How do you grip a protein surface that mixes oily patches with exposed charges? The site here, on the bacterial Tol-Pal protein YbgF, is mostly helical, with aromatic and aliphatic side chains lying among glutamates, arginines and an aspartate. A binder has to cover the former while accommodating the latter.

Target sequence: MELFEASRYAEALESFRELIISYPEGAYSADAYFWSGELYLVQQLFEDAREHYLVVVEKFIDHPRVADSLFKLGVLERALMNDQIANSYFSRVISEYPDTGAAELAKKSIEASNQKPN

Starting nanobody: QVQLVESGGGLVQAGGSLRLSCAASGLTVSDYPLGWFRQAPGKEREFVAAIIFGGFTFYADSVKGRFTISRDNSKNTQYLQMNSLKPEDTAVYYCAATRDLIEALRGEYDYWGQGTQVTVSS

Folding the sequences together gives this model.
Amino acid sequence: MELFEASRYAEALESFRELIISYPEGAYSADAYFWSGELYLVQQLFEDAREHYLVVVEKFIDHPRVADSLFKLGVLERALMNDQIANSYFSRVISEYPDTGAAELAKKSIEASNQKPN
Amino acid sequence: QVQLVESGGGLVQAGGSLRLSCAASGLTVSDYPLGWFRQAPGKEREFVAAIIFGGFTFYADSVKGRFTISRDNSKNTQYLQMNSLKPEDTAVYYCAATRDLIEALRGEYDYWGQGTQVTVSS
């Protein structure tokens, strides 16, 4: 990742932190948590990404970003070799948000996990 | 159906100001990362400014302190206020939008306007 892109990621993360601190349950806070998770994930900062996605899922229950966050948690857990946990997140997206793009991606991800074991 | 239409370009003397507008249809400006780019003759298109949800803004170093990006949700329009203009600011200015913040921060926008010419004379 070029320094130019990393600098913008850091600037965006700081801005989101300020919004979350000032308005922890405000209109944009779920989006700020979600996109912070995405910025951490693209930098392979998995612990930070997980923490931010979990806030969306656990504290913004009715928000549209919940389905996206559950899917990203599945992707993240798969990257950490936690396949059982990953599939649990994917199944939850499919059952709870069946008419979403996240659900379609989750179905494909479960199918991929059925590949030959070690 | 996404359309972005720039207006407000023109000829201005160095040190002057100009305000560009970008009217959007087929998307809601409050929901999308929005940006401005510019392209001078013989040069690659370059990032100028972006605004994302929550009103956070980002600027190229060359325009920081002189340019201000904003939006008006009631008119579904974004703006670029350009102050202290220099001949080096002469370019076609494009507004842009994308669904994805990561793409916006990388300068990789999905939707583009046709552009408006800004010419700064010395």
């Amino acid at each position: 990742m070029e320094l130019f892109e990393a600098s913008r990621y850091a600037e965006a993360l700081e801005s989101f932190r300020e919004l979350i601190i000032s308005y922890p349950e405000g209109a944009y806070s779920a989006d700020a948590y979600f996109w912070s998770g995405e910025l951490y994930l693209v930098q392979q900062l998995f612990e930070d990404a997980r923490e931010h996605y979990l806030v969306v899922v656990e504290k913004f229950i009715d928000h549209p970003r919940v389905a996206d966050s559950l899917f990203k948690l599945g992707v993240l857990e798969r990257a950490l070799m936690n396949d059982q946990i990953a599939n649990s997140y994917f199944s939850r997206v499919i059952s709870e948000y069946p008419d979403t793009g996240a659900a379609e991606l989750a179905k494909k991800s479960i199918e991929a996990s059925n590949q030959k074991p070690n | 159906q996404v359309q972005l239409v720039e207006s407000g370009g023109g000829l201005v003397q160095a040190g002057g100001s100009l305000r560009l507008s970008c009217a959007a249809s087929g998307l809601t400006v409050s929901d999308y990362p929005l940006g401005w780019f510019r392209q001078a003759p013989g040069k690659e298109r370059e990032f100028v400014a972006a605004i994302i949800f929550g009103g956070f803004t980002f600027y190229a170093d060359s325009v920081k302190g002189r340019f201000t990006i904003s939006r008006d949700n009631s008119k579904n329009t974004q703006y670029l206020q350009m102050n202290s203009l220099k001949p080096e600011d002469t370019a076609v200015y494009y507004c842009a939008a994308t669904r994805d913040l990561i793409e916006a921060l990388r300068g990789e926008y999905d939707y583009w306007g046709q552009g408006t010419q800004v010419t700064v004379s010395s």

All structures and outcomes here come from computer prediction, and real binding may differ. Residues are numbered sequentially along each chain, without an antibody numbering scheme.

The starting design is our first lead, and it meets the target mainly through its CDR2 and CDR3 loops. Every substitution is in the binder, and each candidate is built from the current lead.

## Candidate 1: Two loops

Problem: Does G54N+F58Q+R106W improve on the current lead?

Solution: No, it is a large predicted step backward. In the lead, CDR2's Gly54 grazes target Tyr28, Phe58 lies against target Glu11 and Ala12, and CDR3's Arg106 hydrogen-bonds to target Tyr9. The candidate has no reliable pose, and the three effects cannot be separated.

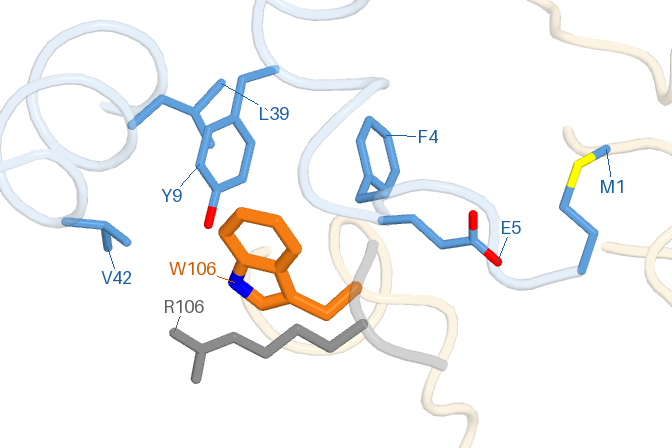
R106W near target Glu5 and Tyr9, with the old side chain gray, the new one orange and target residues blue. Here and below, any dashes link polar atoms that lie close in one sampled model; a bond that most other predictions lack is treated as absent in the text.

## Candidate 2: Moving a branch

Problem: What is the binding outcome of L105I?

Solution: A predicted reduction. Leu105 in CDR3 rests on target Tyr9, and its backbone hydrogen-bonds to target Arg8. Isoleucine branches closer to the backbone, but with the pose now uncertain, no contact explains the drop.

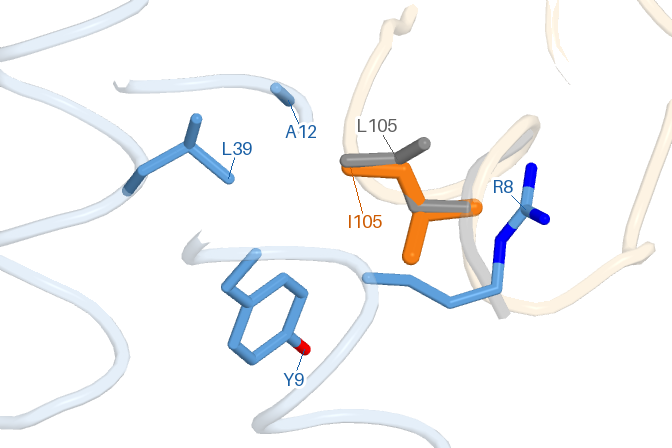
L105I beside target Arg8 and Tyr9.

## Candidate 3: Arginine to leucine

Problem: Which binds more strongly, R106L or the current lead?

Solution: The lead, by a wide computed margin. Leucine cannot reproduce Arg106's hydrogen bond to target Tyr9 or offer a positive charge to neighboring Glu5. No dependable pose emerges, suggesting that this polar head helps position the loop.

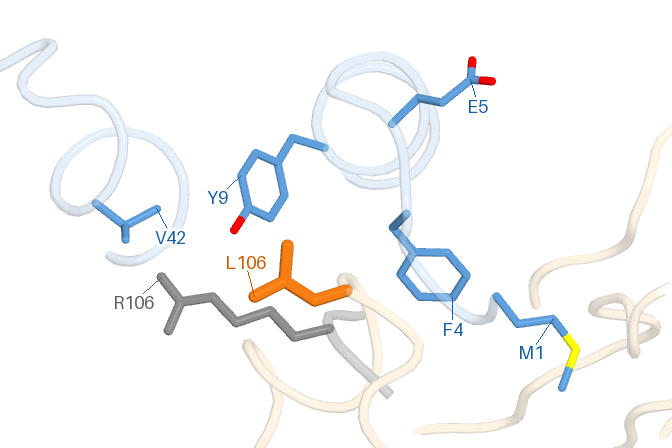
R106L near target Glu5 and Tyr9.

## Candidate 4: A charge in CDR2

Problem: Is binding lower or higher after F56K?

Solution: Much higher, in the prediction. Phe56 covered target Ser15, Phe16 and Leu19. Lysine keeps the Ser15 contact and forms a salt bridge with target Glu11, so a flexible, positive side chain seems to suit this acidic edge. This becomes the current lead.

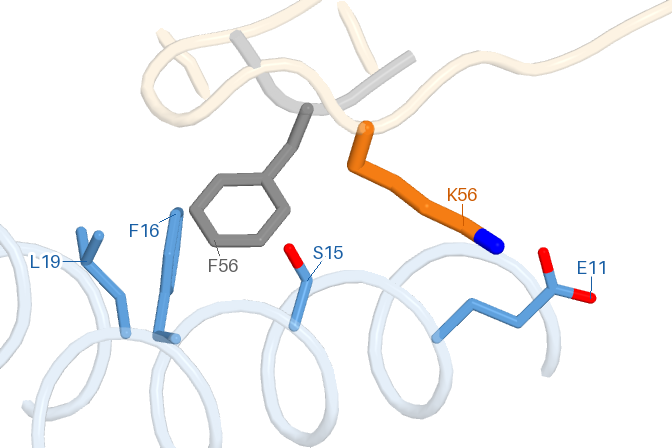
F56K among target Glu11, Ser15, Phe16 and Leu19.

## Candidate 5: Across all three loops

Problem: Does P33A+G55D+K56F+R99P raise, lower or preserve binding?

Solution: It lowers predicted binding. The restored Phe56 touches target Ser15 and Leu19 but gives up the Glu11 salt bridge. That fits the previous result, although the other substitutions, which make little or no contact, could contribute.

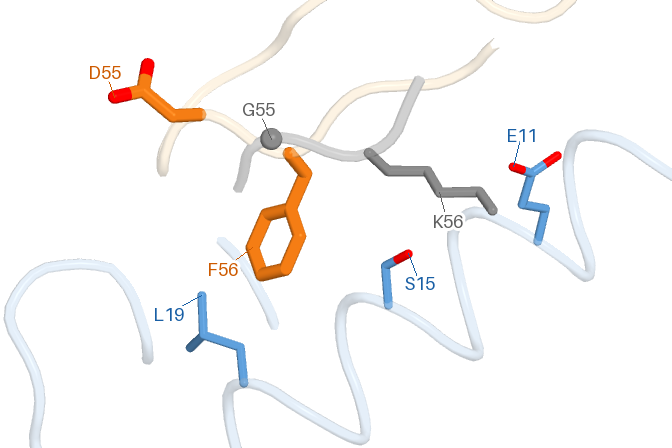
K56F and G55D, with target Glu11, Ser15 and Leu19.

## Candidate 6: Larger rings

Problem: Is P33A+F53W+F58W an improvement over the current lead?

Solution: Yes, a predicted improvement. In CDR2, Trp53 keeps the phenylalanine's contacts with target Tyr28 and Asp31, trading Phe16, Leu19 and Ala32 for Trp35. Trp58 still covers target Arg8 and Glu11, adds Ala12, and hydrogen-bonds to Glu11, which phenylalanine cannot do. Ala33 in CDR1 makes no steady contact.

Elsewhere, the binder's framework Asn73 gains a hydrogen bond to target Tyr28, and Arg106 forms a salt bridge with target Glu5, while Lys56 loses its own. Credit belongs to the set, and all three substitutions carry forward.

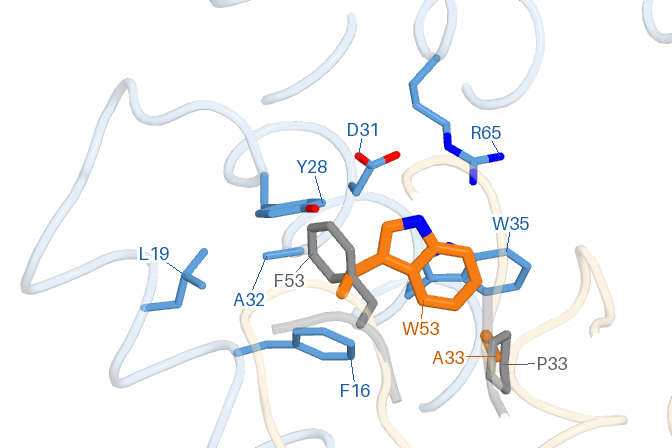
F53W and P33A, with target Phe16, Tyr28, Asp31 and Trp35.

## Candidate 7: Polar side chains

Problem: What does K56H+W58D+I102N+L105D do to binding?

Solution: It brings a large predicted reduction, with no trustworthy pose. Binder Ile102 and Leu105 had both covered target Tyr9, and Asp58 would put a negative charge near target Glu11. Lost hydrophobic packing and repulsion are both plausible causes.

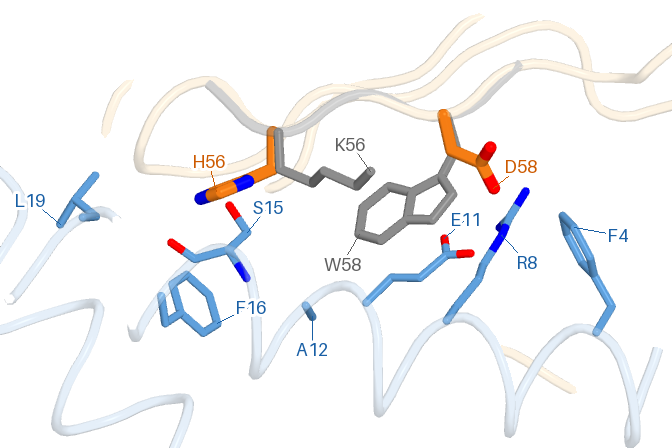
W58D and K56H laid onto the earlier design's pose, near target Arg8, Glu11 and Ser15.

## Candidate 8: Ring to chain

Problem: How does W58L rank against the current lead?

Solution: The lead is predicted to bind far more strongly. Leucine still touches target Glu11 but loses the hydrogen bond, along with the Arg8 and Ala12 contacts. Lys56 regains its salt bridge, which apparently cannot compensate.

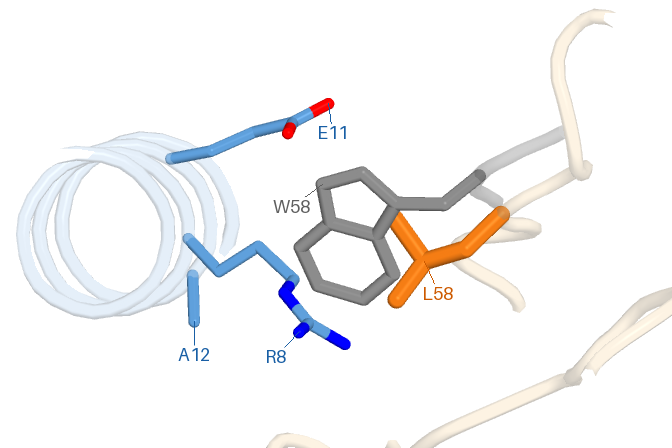
W58L beside target Arg8, Glu11 and Ala12.

## Candidate 9: Aliphatic choices

Problem: Is binding lower or higher with A33P+K56I+W58L+T98V?

Solution: Far lower, as modelled. Ile56 adds contact with target Phe16, but Leu58 again reaches only Glu11, and positions 33 and 98 make no steady contact. W58L was costly alone, so it is the likeliest cause.

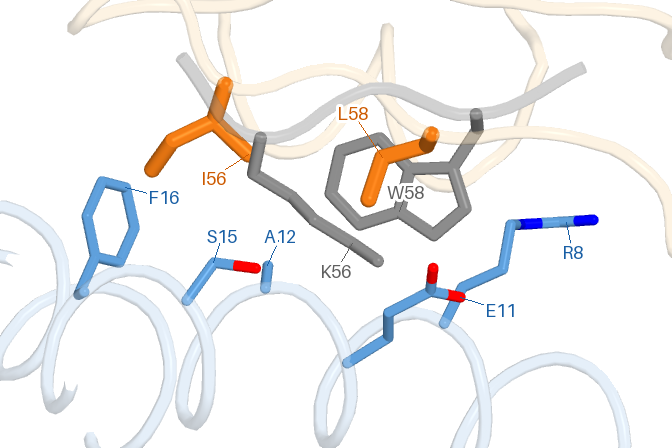
W58L and K56I near target Arg8, Glu11, Ser15 and Phe16.

## Candidate 10: Glycine in CDR3

Problem: Does L101G raise, lower or preserve binding?

Solution: It lowers predicted binding sharply. Leu101 nestles against target Phe16, Trp35 and Leu39. Glycine probably leaves this oily patch uncovered and loosens the loop, and the candidate has no well-defined pose.

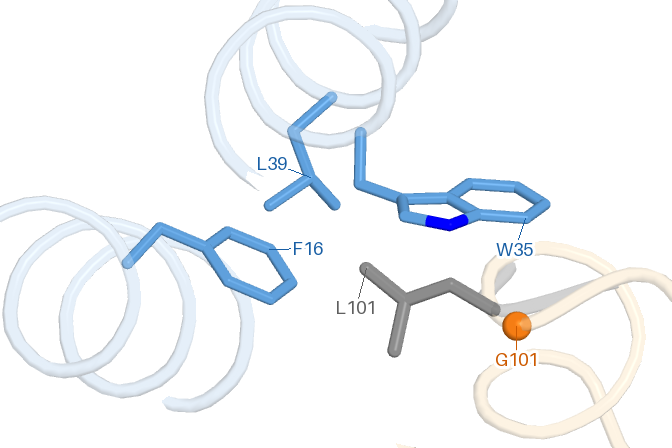
L101G by target Phe16, Trp35 and Leu39.

## Candidate 11: CDR1 and CDR3

Problem: Does S30M+T98V+E103R+L105I improve on the current lead?

Solution: Yes, predicted binding improves. Ser30 in CDR1 only brushed target Tyr28, whereas the longer methionine settles against both Ala27 and Tyr28. Ile105 keeps leucine's contacts with target Arg8 and Tyr9 and adds Glu5. Val98 and Arg103 make no steady contact, and the Lys56 salt bridge returns.

All four substitutions enter the lead, including L105I, which fared poorly in the starting design.

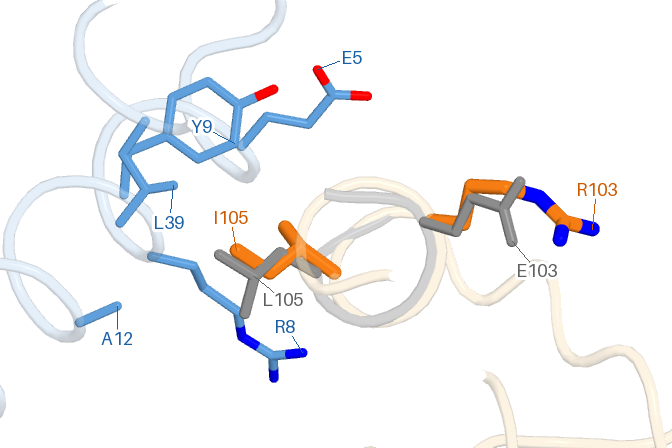
L105I and E103R, with target Glu5, Arg8 and Tyr9.

## Candidate 12: Neighboring acids

Problem: What is the binding outcome of D100I?

Solution: A large predicted reduction. Asp100 in CDR3 touches target Trp35 and sits close to the like-charged Glu38. Isoleucine keeps the Trp35 contact and removes that apparent repulsion, so the contacts do not explain the result. Aspartate may help shape the loop.

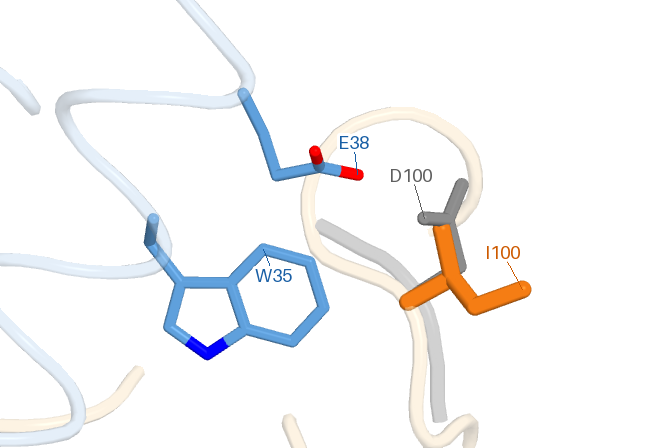
D100I near target Trp35 and Glu38.

## Candidate 13: Leucine in a new setting

Problem: Which binds more strongly now, W58L or the current lead?

Solution: The lead remains far ahead in the prediction. Of tryptophan's three target partners, leucine keeps only Arg8, and the hydrogen bond and salt bridge to Glu11 both disappear. Leucine seems too small to span this stretch of helix.

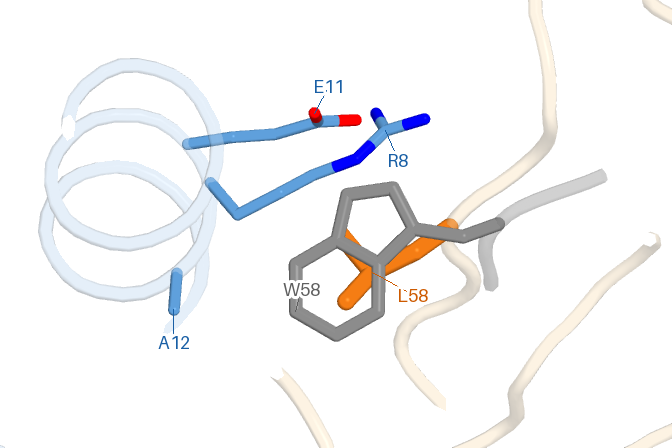
W58L with target Arg8, Glu11 and Ala12.

## Candidate 14: Hydrophobic exchanges

Problem: Is binding lower or higher after W58F+L101F+I105L?

Solution: Much lower, by prediction. Phe58 retains the packing but not the hydrogen bond to target Glu11. Phe101 touches target Trp35 but misses Phe16 and Leu39, and Leu105 lets go of target Glu5. Any of these could contribute.

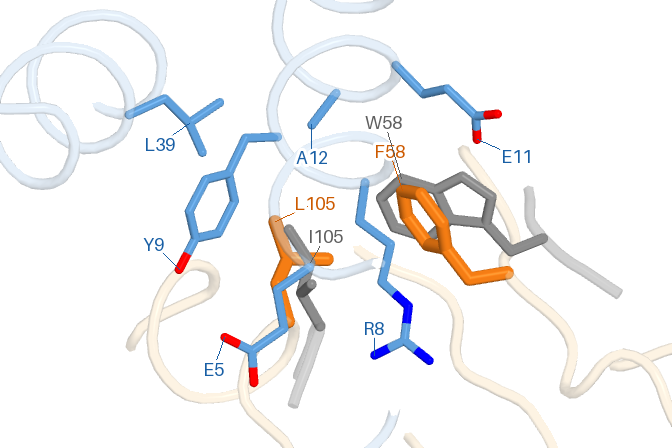
I105L and W58F near target Glu5, Arg8, Tyr9 and Glu11.

## Candidate 15: Ring size at 53

Problem: Does W53F raise, lower or preserve binding?

Solution: It lowers computed binding. Phenylalanine keeps target Tyr28 and Asp31 but exchanges Trp35 for Phe16, and binder Asn73 loses its hydrogen bond to Tyr28. This single reversal suggests that the larger ring seats the binder better.

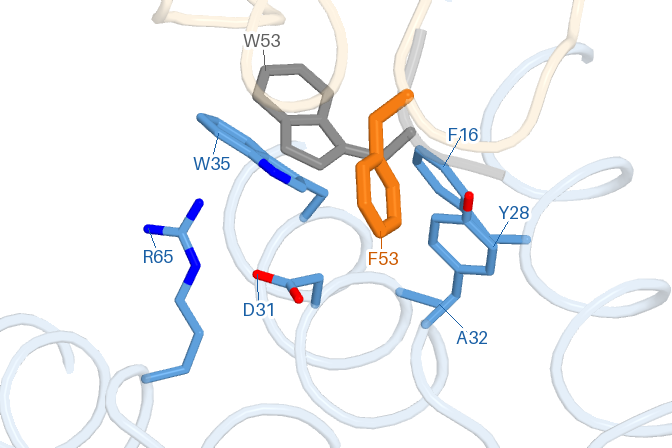
W53F among target Phe16, Tyr28, Asp31 and Trp35.

## Candidate 16: Beta-branched side chains

Problem: Is I52T+L101I+I105V an improvement?

Solution: No, it is a major predicted step backward, without a credible pose. Ile52 in CDR2 and Leu101 both covered target Phe16, while Ile105 reached target Glu5, Arg8 and Tyr9. Shortening or reshaping all three may spoil the fit, but none can be singled out.

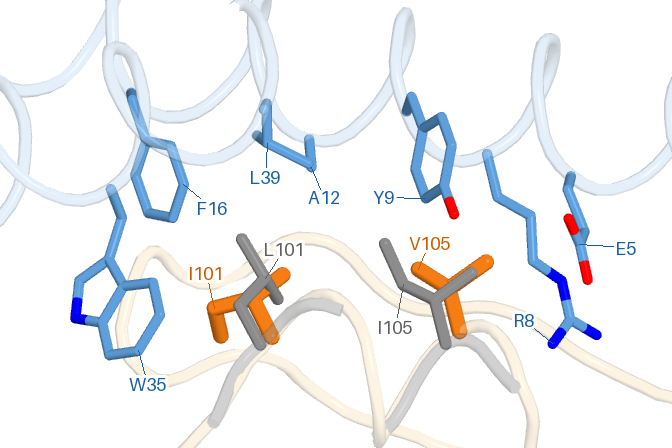
I105V and L101I, with target Arg8, Tyr9, Phe16 and Trp35.

## Candidate 17: Tyrosine at 58

Problem: What does W58Y do to binding?

Solution: It gives a predicted reduction, milder than leucine's. Tyrosine still covers target Arg8 and Glu11 but loses Ala12, and hydrogen-bonds to the Arg8 backbone instead of Glu11. A polar aromatic ring seems to replace tryptophan only in part.

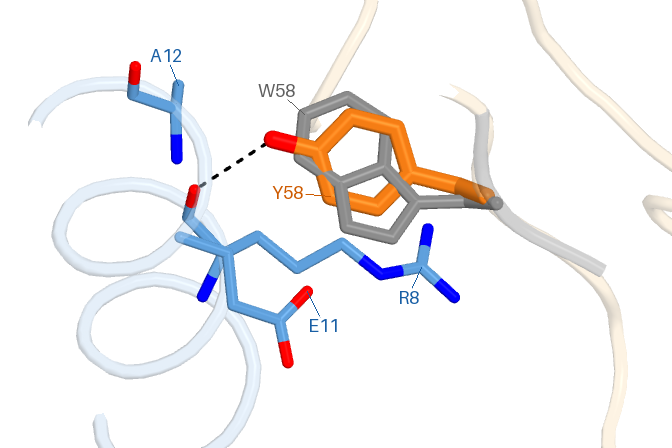
W58Y beside target Arg8, Glu11 and Ala12.

## Candidate 18: Isomers at 105

Problem: How does I105L rank against the current lead?

Solution: The lead is predicted to bind more strongly. Leucine gains a backbone hydrogen bond to target Arg8 but loses Glu5, and the Lys56 salt bridge goes too. The starting design preferred leucine, so the better isomer appears to depend on the rest of the binder.

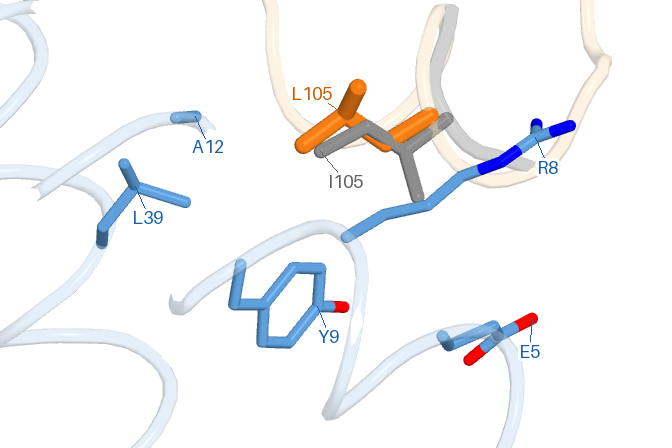
I105L near target Glu5, Arg8 and Tyr9.

## What this target wants

The best design is candidate 11, carrying S30M+P33A+F53W+F56K+F58W+T98V+E103R+L105I. It has a confidently modelled interface and is predicted to bind far better than the start.

Final sequence: QVQLVESGGGLVQAGGSLRLSCAASGLTVMDYALGWFRQAPGKEREFVAAIIWGGKTWYADSVKGRFTISRDNSKNTQYLQMNSLKPEDTAVYYCAAVRDLIRAIRGEYDYWGQGTQVTVSS

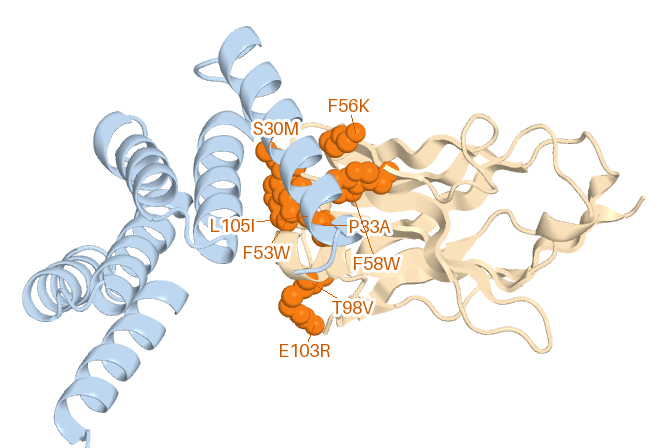
The final complex, with the target pale blue, the binder pale orange and side chains that differ from the start as orange spheres.

In CDR2, the predictions favor two tryptophans: Trp53 against target Tyr28, Asp31 and Trp35, and Trp58 across target Arg8, Glu11 and Ala12, with a hydrogen bond to Glu11. Between them, lysine is preferred over phenylalanine at 56, within reach of the same glutamate.

In CDR3, they favor Leu101 on the target's Phe16, Trp35 and Leu39 patch, and Arg106 near target Glu5 and Tyr9. Isoleucine suits position 105 in this final setting. Binder Met30, Ile52 and Ile102 add hydrophobic packing, though none was tested alone.

The predictions argue against smaller side chains at 53 or 58, glycine at 101, and leucine in place of Arg106. They also favor keeping Asp100 over isoleucine, despite its acidic neighbor. Extra grease is not enough here: the modelled interface does best with well-fitted hydrophobic groups on the oily patches and polar partners for target Glu5 and Glu11.